The target was a DUF1971 domain-containing protein from Alphaproteobacteria, or possibly one domain of it: MPRWPEGLVAYRRSPEFTEDTIPGGLLKAHATKPGVWAKLHVLAGSLRFRDLQNGEELLLSEGVHPQIFPASLHEVEPCGPIRFFVEFYKPQ

The starting antibody Fv had these heavy (HC) and light (LC) chains, each numbered sequentially: VH: DVQLQESGPGLVKPSQSLSLTCSVTGYSISSGAAWSWIRQFPGNKLEWMGYISVTGRINFNPSLKSRFSITRDTSKNQFFLKLNSVTTEDTATYYCTRVSEYTGAIDFWGQGTSVTVSS VL: DIQLTQTTSSLSASLGDRVTISCRASQDAFEFLNWYQQKPDGTVKLLIYYADNLASGVPSRFTASGSGRDYSLAISNLEQEDIATYFCQQDFSQTTTFGGGTKLEIK

In silico complex, binder last:
């Protein structure tokens, strides 16, 4: 399992999303911009996270999930009502 | 080596349905990318119509979703557009496209096929 | 939805010039902003993805930058083959949208 590199710093966060406002790009297979890691902050509800490289699924409940690595193919799907945002990280 | 080619009728009468096929070579449509239809109106305006993802999830432009459908046949390596109840305002060049799973951008476009809606 | 405005619909320049094409989003697009070239024969290719990353096979005289709502594409050392219409595209909102295009002519 890949581990978060030492020295990543948060540099941006998205608006809060709901099941009706989640970006279309997140609902299909995608990877982040080169050199960008991300955490999924689930504030309410649950978000299905599909790791498309390994064929695995996780159900992400309330909490902070450091699941997004550069070039790692994934998609997300809301499981009913959801509130979440994305926090973007890069090396210092 | 990835190529996309649109095919279908160039002329459709108002109130009928438009059906187009995209034939893909050099890449399996079940391999991770998403597949989309984009049209270009006279005057050059581009409009995204919708995509189908590798998992079969479909997302539509809300302006079209009651009339537009997208499907695929992985055994033929093809995907399809159907647009119901066409009017002259649906006259456009229709492109089938690949959306890269790695960049999120449209990295391959078909040649485009001109469709005229006229009596 | 995010609307994209390319305020310059056409421009003329000379061979060897540098030109800049602007794209303004109606709200922050978070660098999910791509650029495409459409040749006069209708063929379209990707130039730039994620605001500033050059796509494979695209000459280095194409560059791009931007963040928030303001994005630009620059073309240095203009060549005859750069005659085309240039479109920006955002993929941050649930409905992807395109700018209206900027037609480049070489005088």
């Amino acid at each position: 399992m890949p581990r978060w590199p030492e020295g990543l710093v948060a540099y941006r966060r998205s608006p809060e999303f709901t099941e009706d406002t989640i970006p279309g790009g997140l609902l299909k297979a995608h990877a982040t911009k080169p050199g960008v890691w991300a955490k999924l902050h689930v504030l309410a509800g649950s978000l299905r996270f599909r790791d498309l490289q390994n064929g695995e699924e996780l159900l992400l409940s309330e909490g902070v999930h450091p699941q997004i690595f550069p070039a790692s193919l994934h998609e997300v799907e809301p499981c009913g009502p959801i509130r979440f945002f994305v926090e973007f990280y890069k090396p210092q | 080596d990835v190529q996309l080619q649109e095919s279908g009728p160039g002329l459709v009468k108002p109130s009928q349905s438009l059906s187009l096929t995209c034939s893909v070579t050099g890449y399996s449509i079940s391999s991770g990318a998403a597949w989309s239809w984009i049209r270009q109106f006279p005057g050059n305006k581009l409009e995204w119509m919708g995509y189908i993802s590798v998992t079969g999830r479909i997302n539509f432009n809300p302006s079209l979703k009651s009339r537009f459908s997208i499907t695929r046949d992985t055994s033929k390596n093809q995907f399809f557009l159907k647009l119901n109840s066409v009017t002259t305002e649906d006259t456009a060049t229709y492109y089938c496209t690949r959306v890269s799973e790695y960049t999120g951008a449209i990295d391959f476009w078909g040649q485009g096929t001109s469709v005229t809606v006229s009596s | 939805d995010i609307q994209l405005t390319q305020t310059t619909s056409s421009l003329s320049a000379s061979l060897g010039d540098r030109v800049t094409i602007s794209c303004r989003a109606s709200q922050d697009a978070f660098e999910f902003l791509n650029w495409y070239q459409q040749k006069p024969d209708g063929t379209v290719k990707l130039l730039i993805y994620y605001a500033d990353n050059l796509a494979s096979g695209v000459p280095s005289r194409f560059t791009a930058s931007g963040s928030g709502r303001d994005y630009s594409l620059a073309i240095s050392n203009l060549e005859q083959e750069d005659i085309a219409t240039y479109f920006c595209q955002q993929d941050f909102s649930q409905t992807t949208t395109f700018g209206g295009g900027t037609k480049l002519e070489i005088k």

Every structure and binding effect described here was predicted by computation, and none was measured.

The first variant changed G to P at HC position 32, where the glycine grazed target A29. This was expected to hurt, so the starting design remained the parent sequence. The complex could not be modelled reliably, though proline's rigid backbone may have suited CDR-H1 poorly.

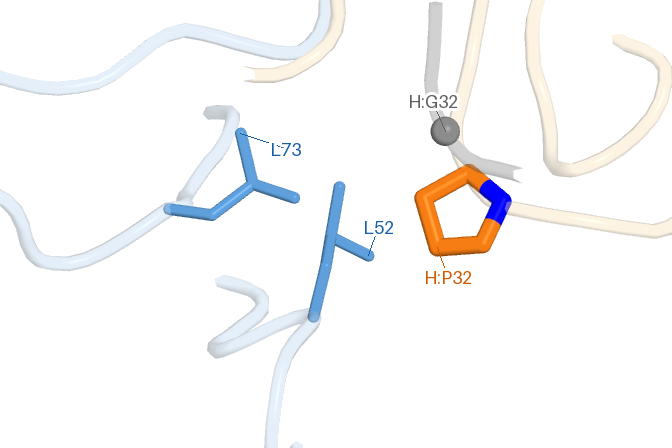
G to P at HC position 32 is shown near target L52 and L73, with the old side chain gray, the new one orange and target residues blue. Dashes in these pictures mark polar contacts in a single prediction; only those that persist from model to model count as bonds in the text.

Next came T to R at HC position 55 and F to E at LC position 30. The threonine had hydrogen-bonded to target E75, and the phenylalanine had rested against target R12, S14 and P15. The pair was predicted to diminish binding and was dropped. No trustworthy arrangement emerged, but losing the aromatic surface was one plausible cost.

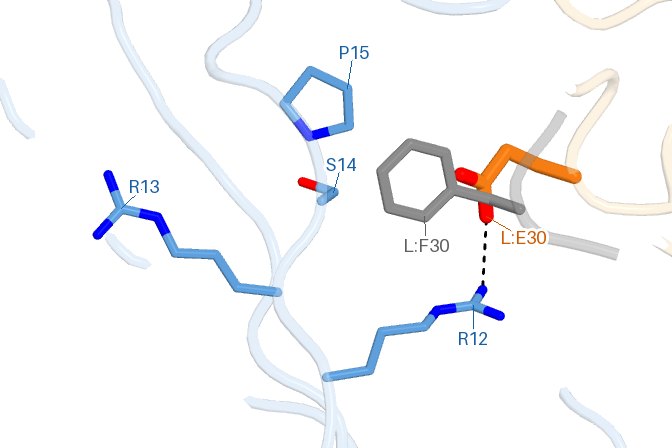
F to E at LC position 30 is shown with target R12, R13, S14 and P15.

Another variant combined R to W at HC position 57, Y to L at HC position 102 and Q to K at LC position 94. These residues had, respectively, formed a salt bridge with target E77 beside L27, leaned on L73 and hydrogen-bonded to the I22 backbone. Expected to hurt, the set was discarded. Its placement was uncertain, although tryptophan could not have preserved the salt bridge.

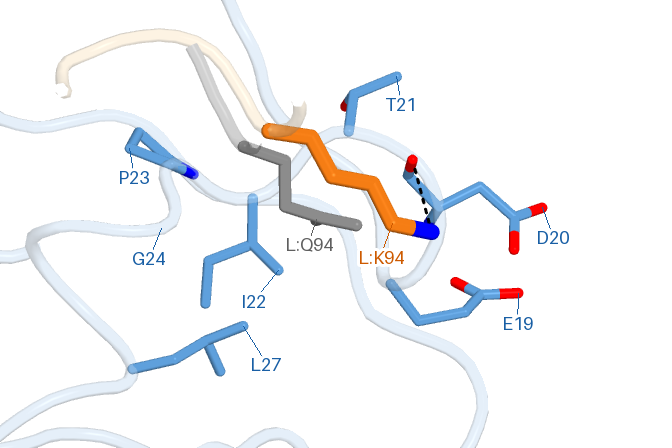
Q to K at LC position 94 is shown with target E19 through G24 and L27.

G to V at HC position 32 revisited the glycine that brushed target A29. Predicted binding was essentially unchanged, and the parent sequence stayed. Valine only skimmed target A29 and L73, while HC T55 lost its hydrogen bond to target E75.

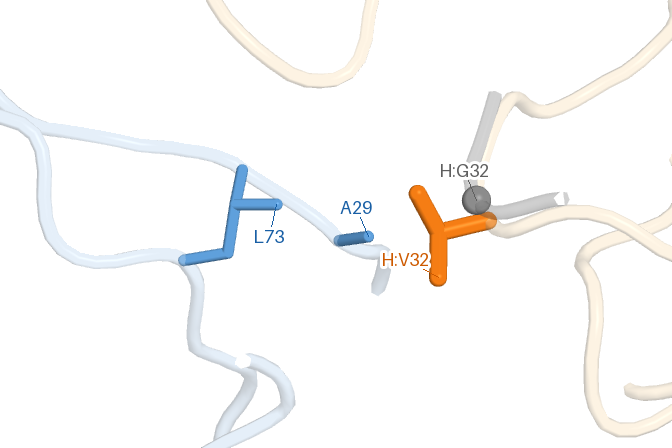
G to V at HC position 32 is shown with target A29 and L73.

E to Y at LC position 31 accompanied S to L at LC position 93. The glutamate had paired with target R12, and the serine had lightly touched P23 and G24. This variant was expected to hurt badly and was rejected. Without a dependable model, the missing charge and crowding by leucine were both possible causes.

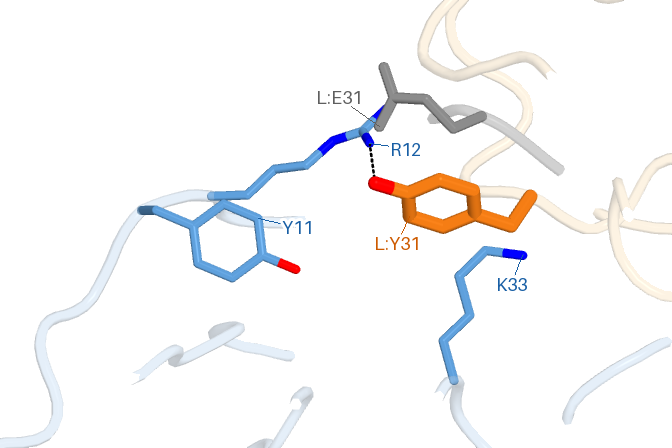
E to Y at LC position 31 is shown with target Y11, R12 and K33.

Then came S to V at HC position 53, which had grazed target K28, and N to V at LC position 53, which had rested on target P34. Together they were predicted to boost binding and entered the parent sequence. The HC valine lay against target K28, as did HC A34, and the LC valine against target K33. HC T55 traded its bond to target E75 for contact with R50, and HC R57 picked up E75. Lysine has a long hydrocarbon stem, which the valines probably helped to cover.

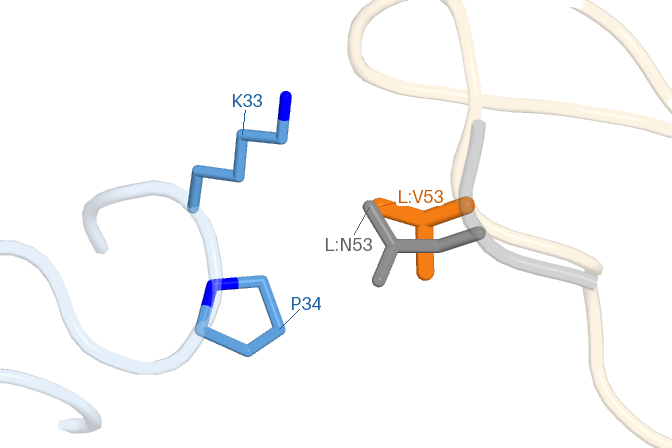
N to V at LC position 53 is shown with target K33 and P34.

V to S at HC position 54 replaced a residue in faint contact with target L52 and E75. The mutation was expected to help and was carried forward. Serine made no lasting contact, and LC Q94 stopped leaning on target I22, so the contacts did not explain the gain.

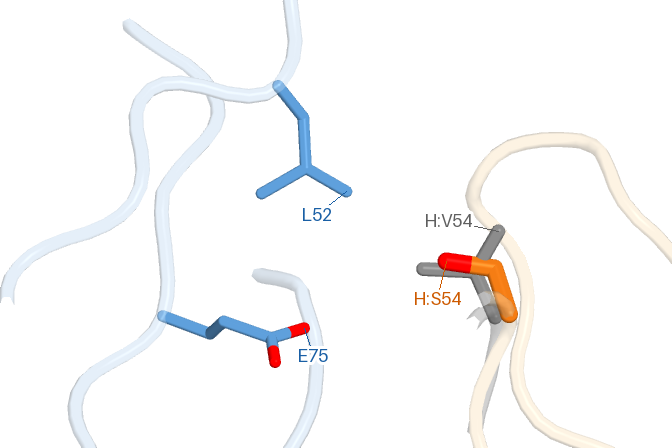
V to S at HC position 54 is shown with target L52 and E75.

The next variant joined R to K at HC position 57, D to G at LC position 28 and Y to F at LC position 50. The arginine had bridged target E75 and E77 and bonded to the L27 backbone. The aspartate had brushed target R12, while the tyrosine had bonded to the A31 backbone and covered T32 and K33. Binding was predicted to diminish, and these were left behind. Lysine scarcely reached target E77, glycine had no steady partner, and phenylalanine kept only K33. Charge alone apparently could not reproduce arginine's branched bonding, though tyrosine's lost hydroxyl may also have mattered.

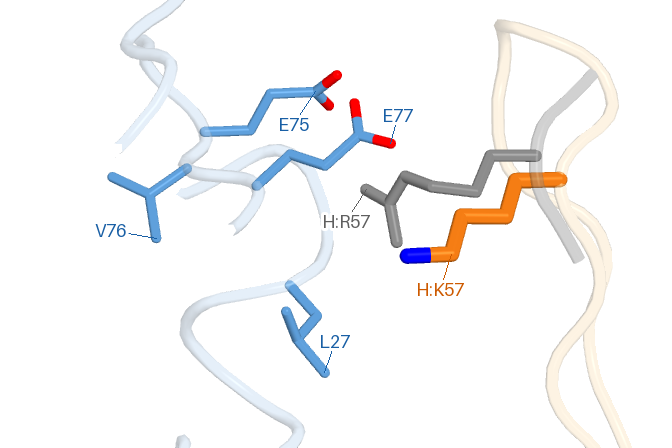
R to K at HC position 57 is shown with target L27, E75, V76 and E77.

G to V at HC position 32 returned, alongside T to S at HC position 103 and D to A at HC position 107. Only the glycine had met the target, lightly, at A29 and L52. The trio was expected to help and joined the parent sequence. Valine settled against target L52, the other two stayed clear, and HC Y51 regained a bond to the target G24 backbone, though some packing elsewhere was lost. Since this valine had earlier been neutral, any benefit from it presumably depended on other mutations.

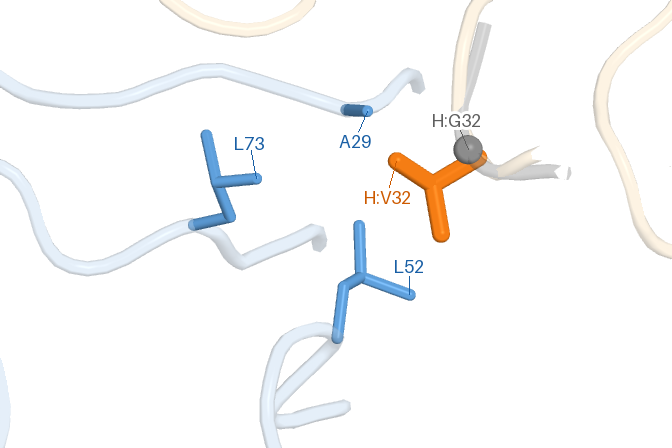
G to V at HC position 32 is shown with target A29, L52 and L73.

V to G at HC position 99 was paired with A to G at HC position 105. The valine had pressed against target K28, whereas the alanine had no regular partner. The prediction was a boost in binding, and both were kept. Neither glycine held a contact, but HC V32 reached target L73 as HC Y102 withdrew, LC F32 met target P23, and LC D28 lost its salt bridge to target R12. A more pliable CDR-H3 may have let the interface resettle.

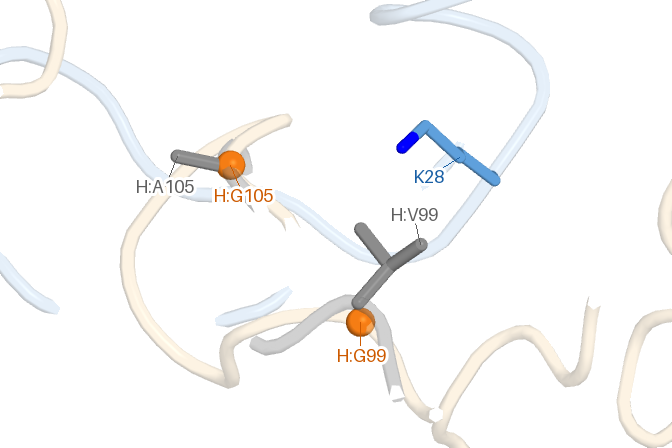
V to G at HC position 99 and A to G at HC position 105 are shown with target K28.

D to H at LC position 91 altered a residue that formed a salt bridge with target K28 and a backbone bond with G25. This single mutation was expected to hurt and was not retained. Histidine merely skirted target P23, G24 and G25, and HC G104 also lost its backbone bond to target K28. That lysine evidently favored an acidic partner.

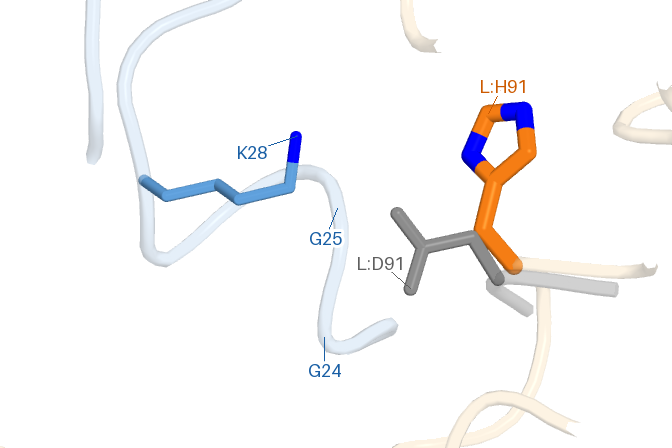
D to H at LC position 91 is shown with target G24, G25 and K28.

A further variant carried A to L at HC position 33, Y to S at HC position 102 and F to Y at LC position 92. The alanine had grazed target A29, the tyrosine had grazed A31, T32 and L73, and the phenylalanine had covered P15, F17 and P23. No real change in binding was predicted, so the parent sequence stood. Both HC replacements remained marginal, and the LC tyrosine exchanged target P15 for a backbone bond to G24, perhaps an even trade.

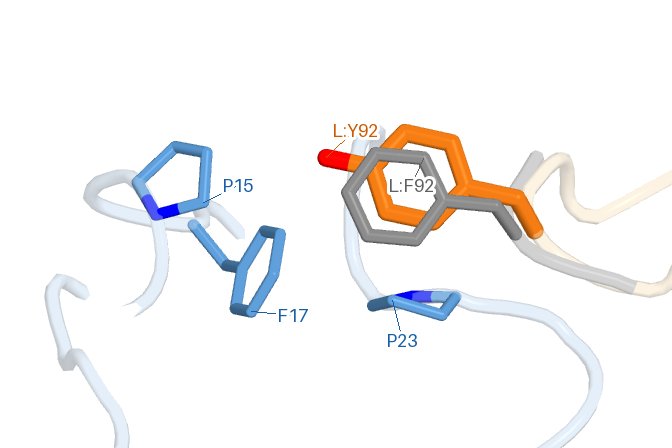
F to Y at LC position 92 is shown with target P15, F17 and P23.

R to M at HC position 57 came with Y to F at HC position 102. The arginine had engaged target L27, E75 and E77 near R50, while the tyrosine had brushed A31, T32 and L73. Predicted binding diminished sharply, and the pair was dropped. Methionine only rested against target E77, and phenylalanine lost touch. Because position 102 had accepted serine in a neutral variant, the lost salt bridges were the likelier cause.

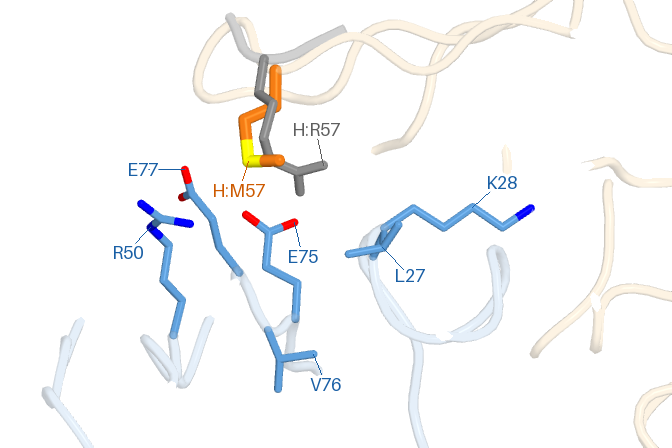
R to M at HC position 57 is shown with target L27, K28, R50 and E75 through E77.

Y to S at HC position 102, still at the fringe of target A31, T32 and L73, was then combined with E to D at LC position 31, which had bridged target R12 and K33. This was expected neither to help nor to hurt and was not adopted. Serine stayed peripheral, and the shorter acid kept only target R12, suggesting that this was the more important pairing.

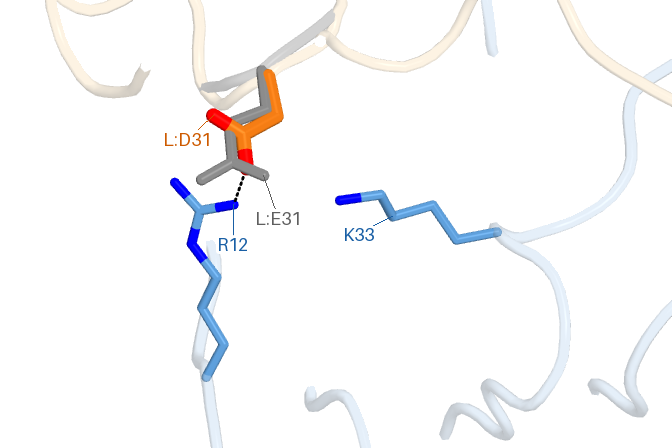
E to D at LC position 31 is shown with target R12 and K33.

A to S at HC position 34, which lay against target K28, accompanied F to Y at LC position 92, over target P15, F17 and P23. Binding was predicted to stay about level, leaving the parent sequence in place. Serine kept K28, and tyrosine again swapped P15 for the G24 backbone. Both sites seemed to tolerate an added hydroxyl.

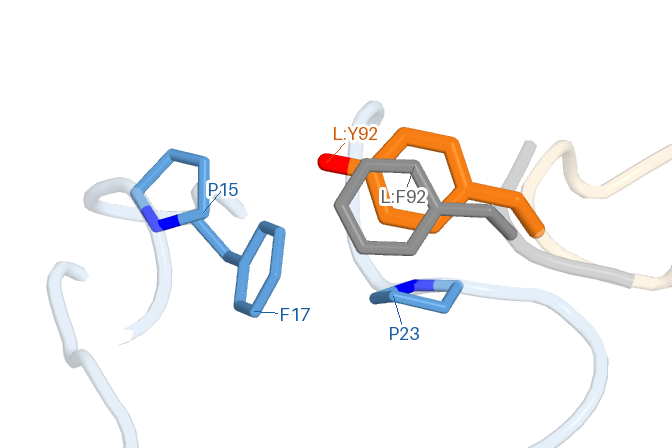
F to Y at LC position 92 is shown with target P15, F17 and P23.

Y to R at LC position 50 was tried with D to H at LC position 52. The tyrosine had spanned target A31, T32 and K33, and the aspartate had formed a salt bridge with K33. The variant was expected to hurt severely and was set aside. Both replacements hydrogen-bonded to target K33, but the salt bridge and the hold on A31 and T32 disappeared. Removing an acid and adding a base beside a lysine was probably unfavorable.

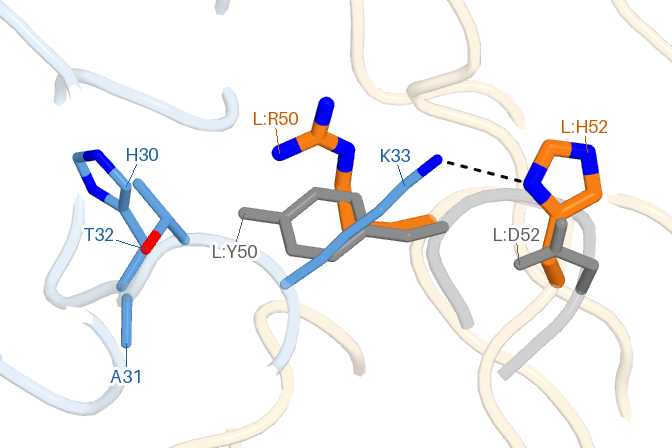
Y to R at LC position 50 and D to H at LC position 52 are shown with target H30 through K33.

R to E at HC position 57 and Y to D at LC position 50 replaced the partners of target L27, E75 and E77 and of target A31 through K33, respectively. They were predicted to diminish binding greatly and were discarded. Glutamate sat near the like-charged target E77, and aspartate retained only K33. Repulsion and the missing ring may both have contributed.

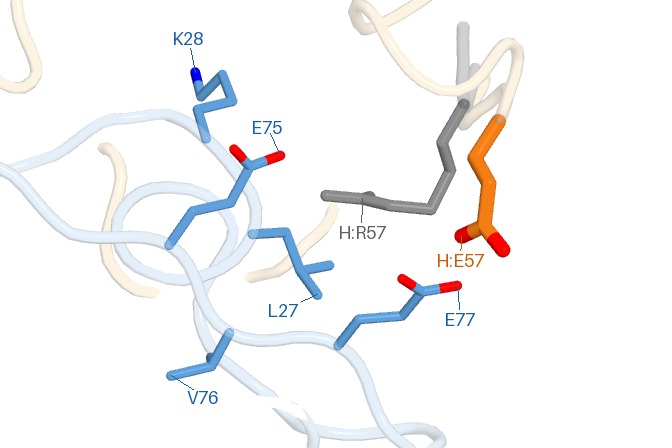
R to E at HC position 57 is shown with target L27, K28, E75, V76 and E77.

The best design was thus the parent sequence that had acquired glycines at HC positions 99 and 105, with a confidently modelled interface and far better predicted binding than the start: VH: DVQLQESGPGLVKPSQSLSLTCSVTGYSISSVAAWSWIRQFPGNKLEWMGYIVSTGRINFNPSLKSRFSITRDTSKNQFFLKLNSVTTEDTATYYCTRGSEYSGGIAFWGQGTSVTVSS VL: DIQLTQTTSSLSASLGDRVTISCRASQDAFEFLNWYQQKPDGTVKLLIYYADVLASGVPSRFTASGSGRDYSLAISNLEQEDIATYFCQQDFSQTTTFGGGTKLEIK

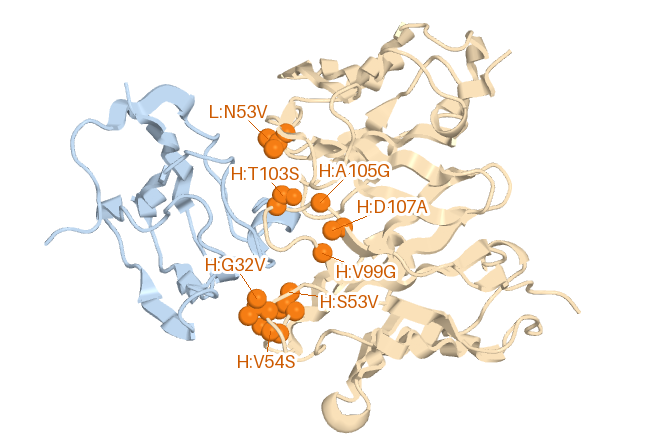
The final complex is shown with the target pale blue, the binder pale orange and side chains that differ from the start as orange spheres.

Overall, the predictions favored matching the target's charges: arginine at HC 57 for target E75 and E77, aspartate at LC 91 for K28, aspartate at LC 52 for K33, and either acid at LC 31 for R12. They favored aromatic residues over the neighboring surfaces, with LC F30 along target R12 to P15, F or Y at LC 92 over F17 and P23, and LC Y50 along A31 to K33. HC Y51 and LC Q94 supplied hydrogen bonds to the target backbone.

The best models also placed valines at HC 53 and LC 53 against the target lysines and at HC 32 against target L52 and L73, with serine at HC 54 and small residues in CDR-H3. Most of these arrived in groups, so their individual worth remained uncertain. The predictions argued against proline at HC 32, histidine at LC 91, and variants that gave up HC R57, LC Y50 or the acids facing the target's basic residues.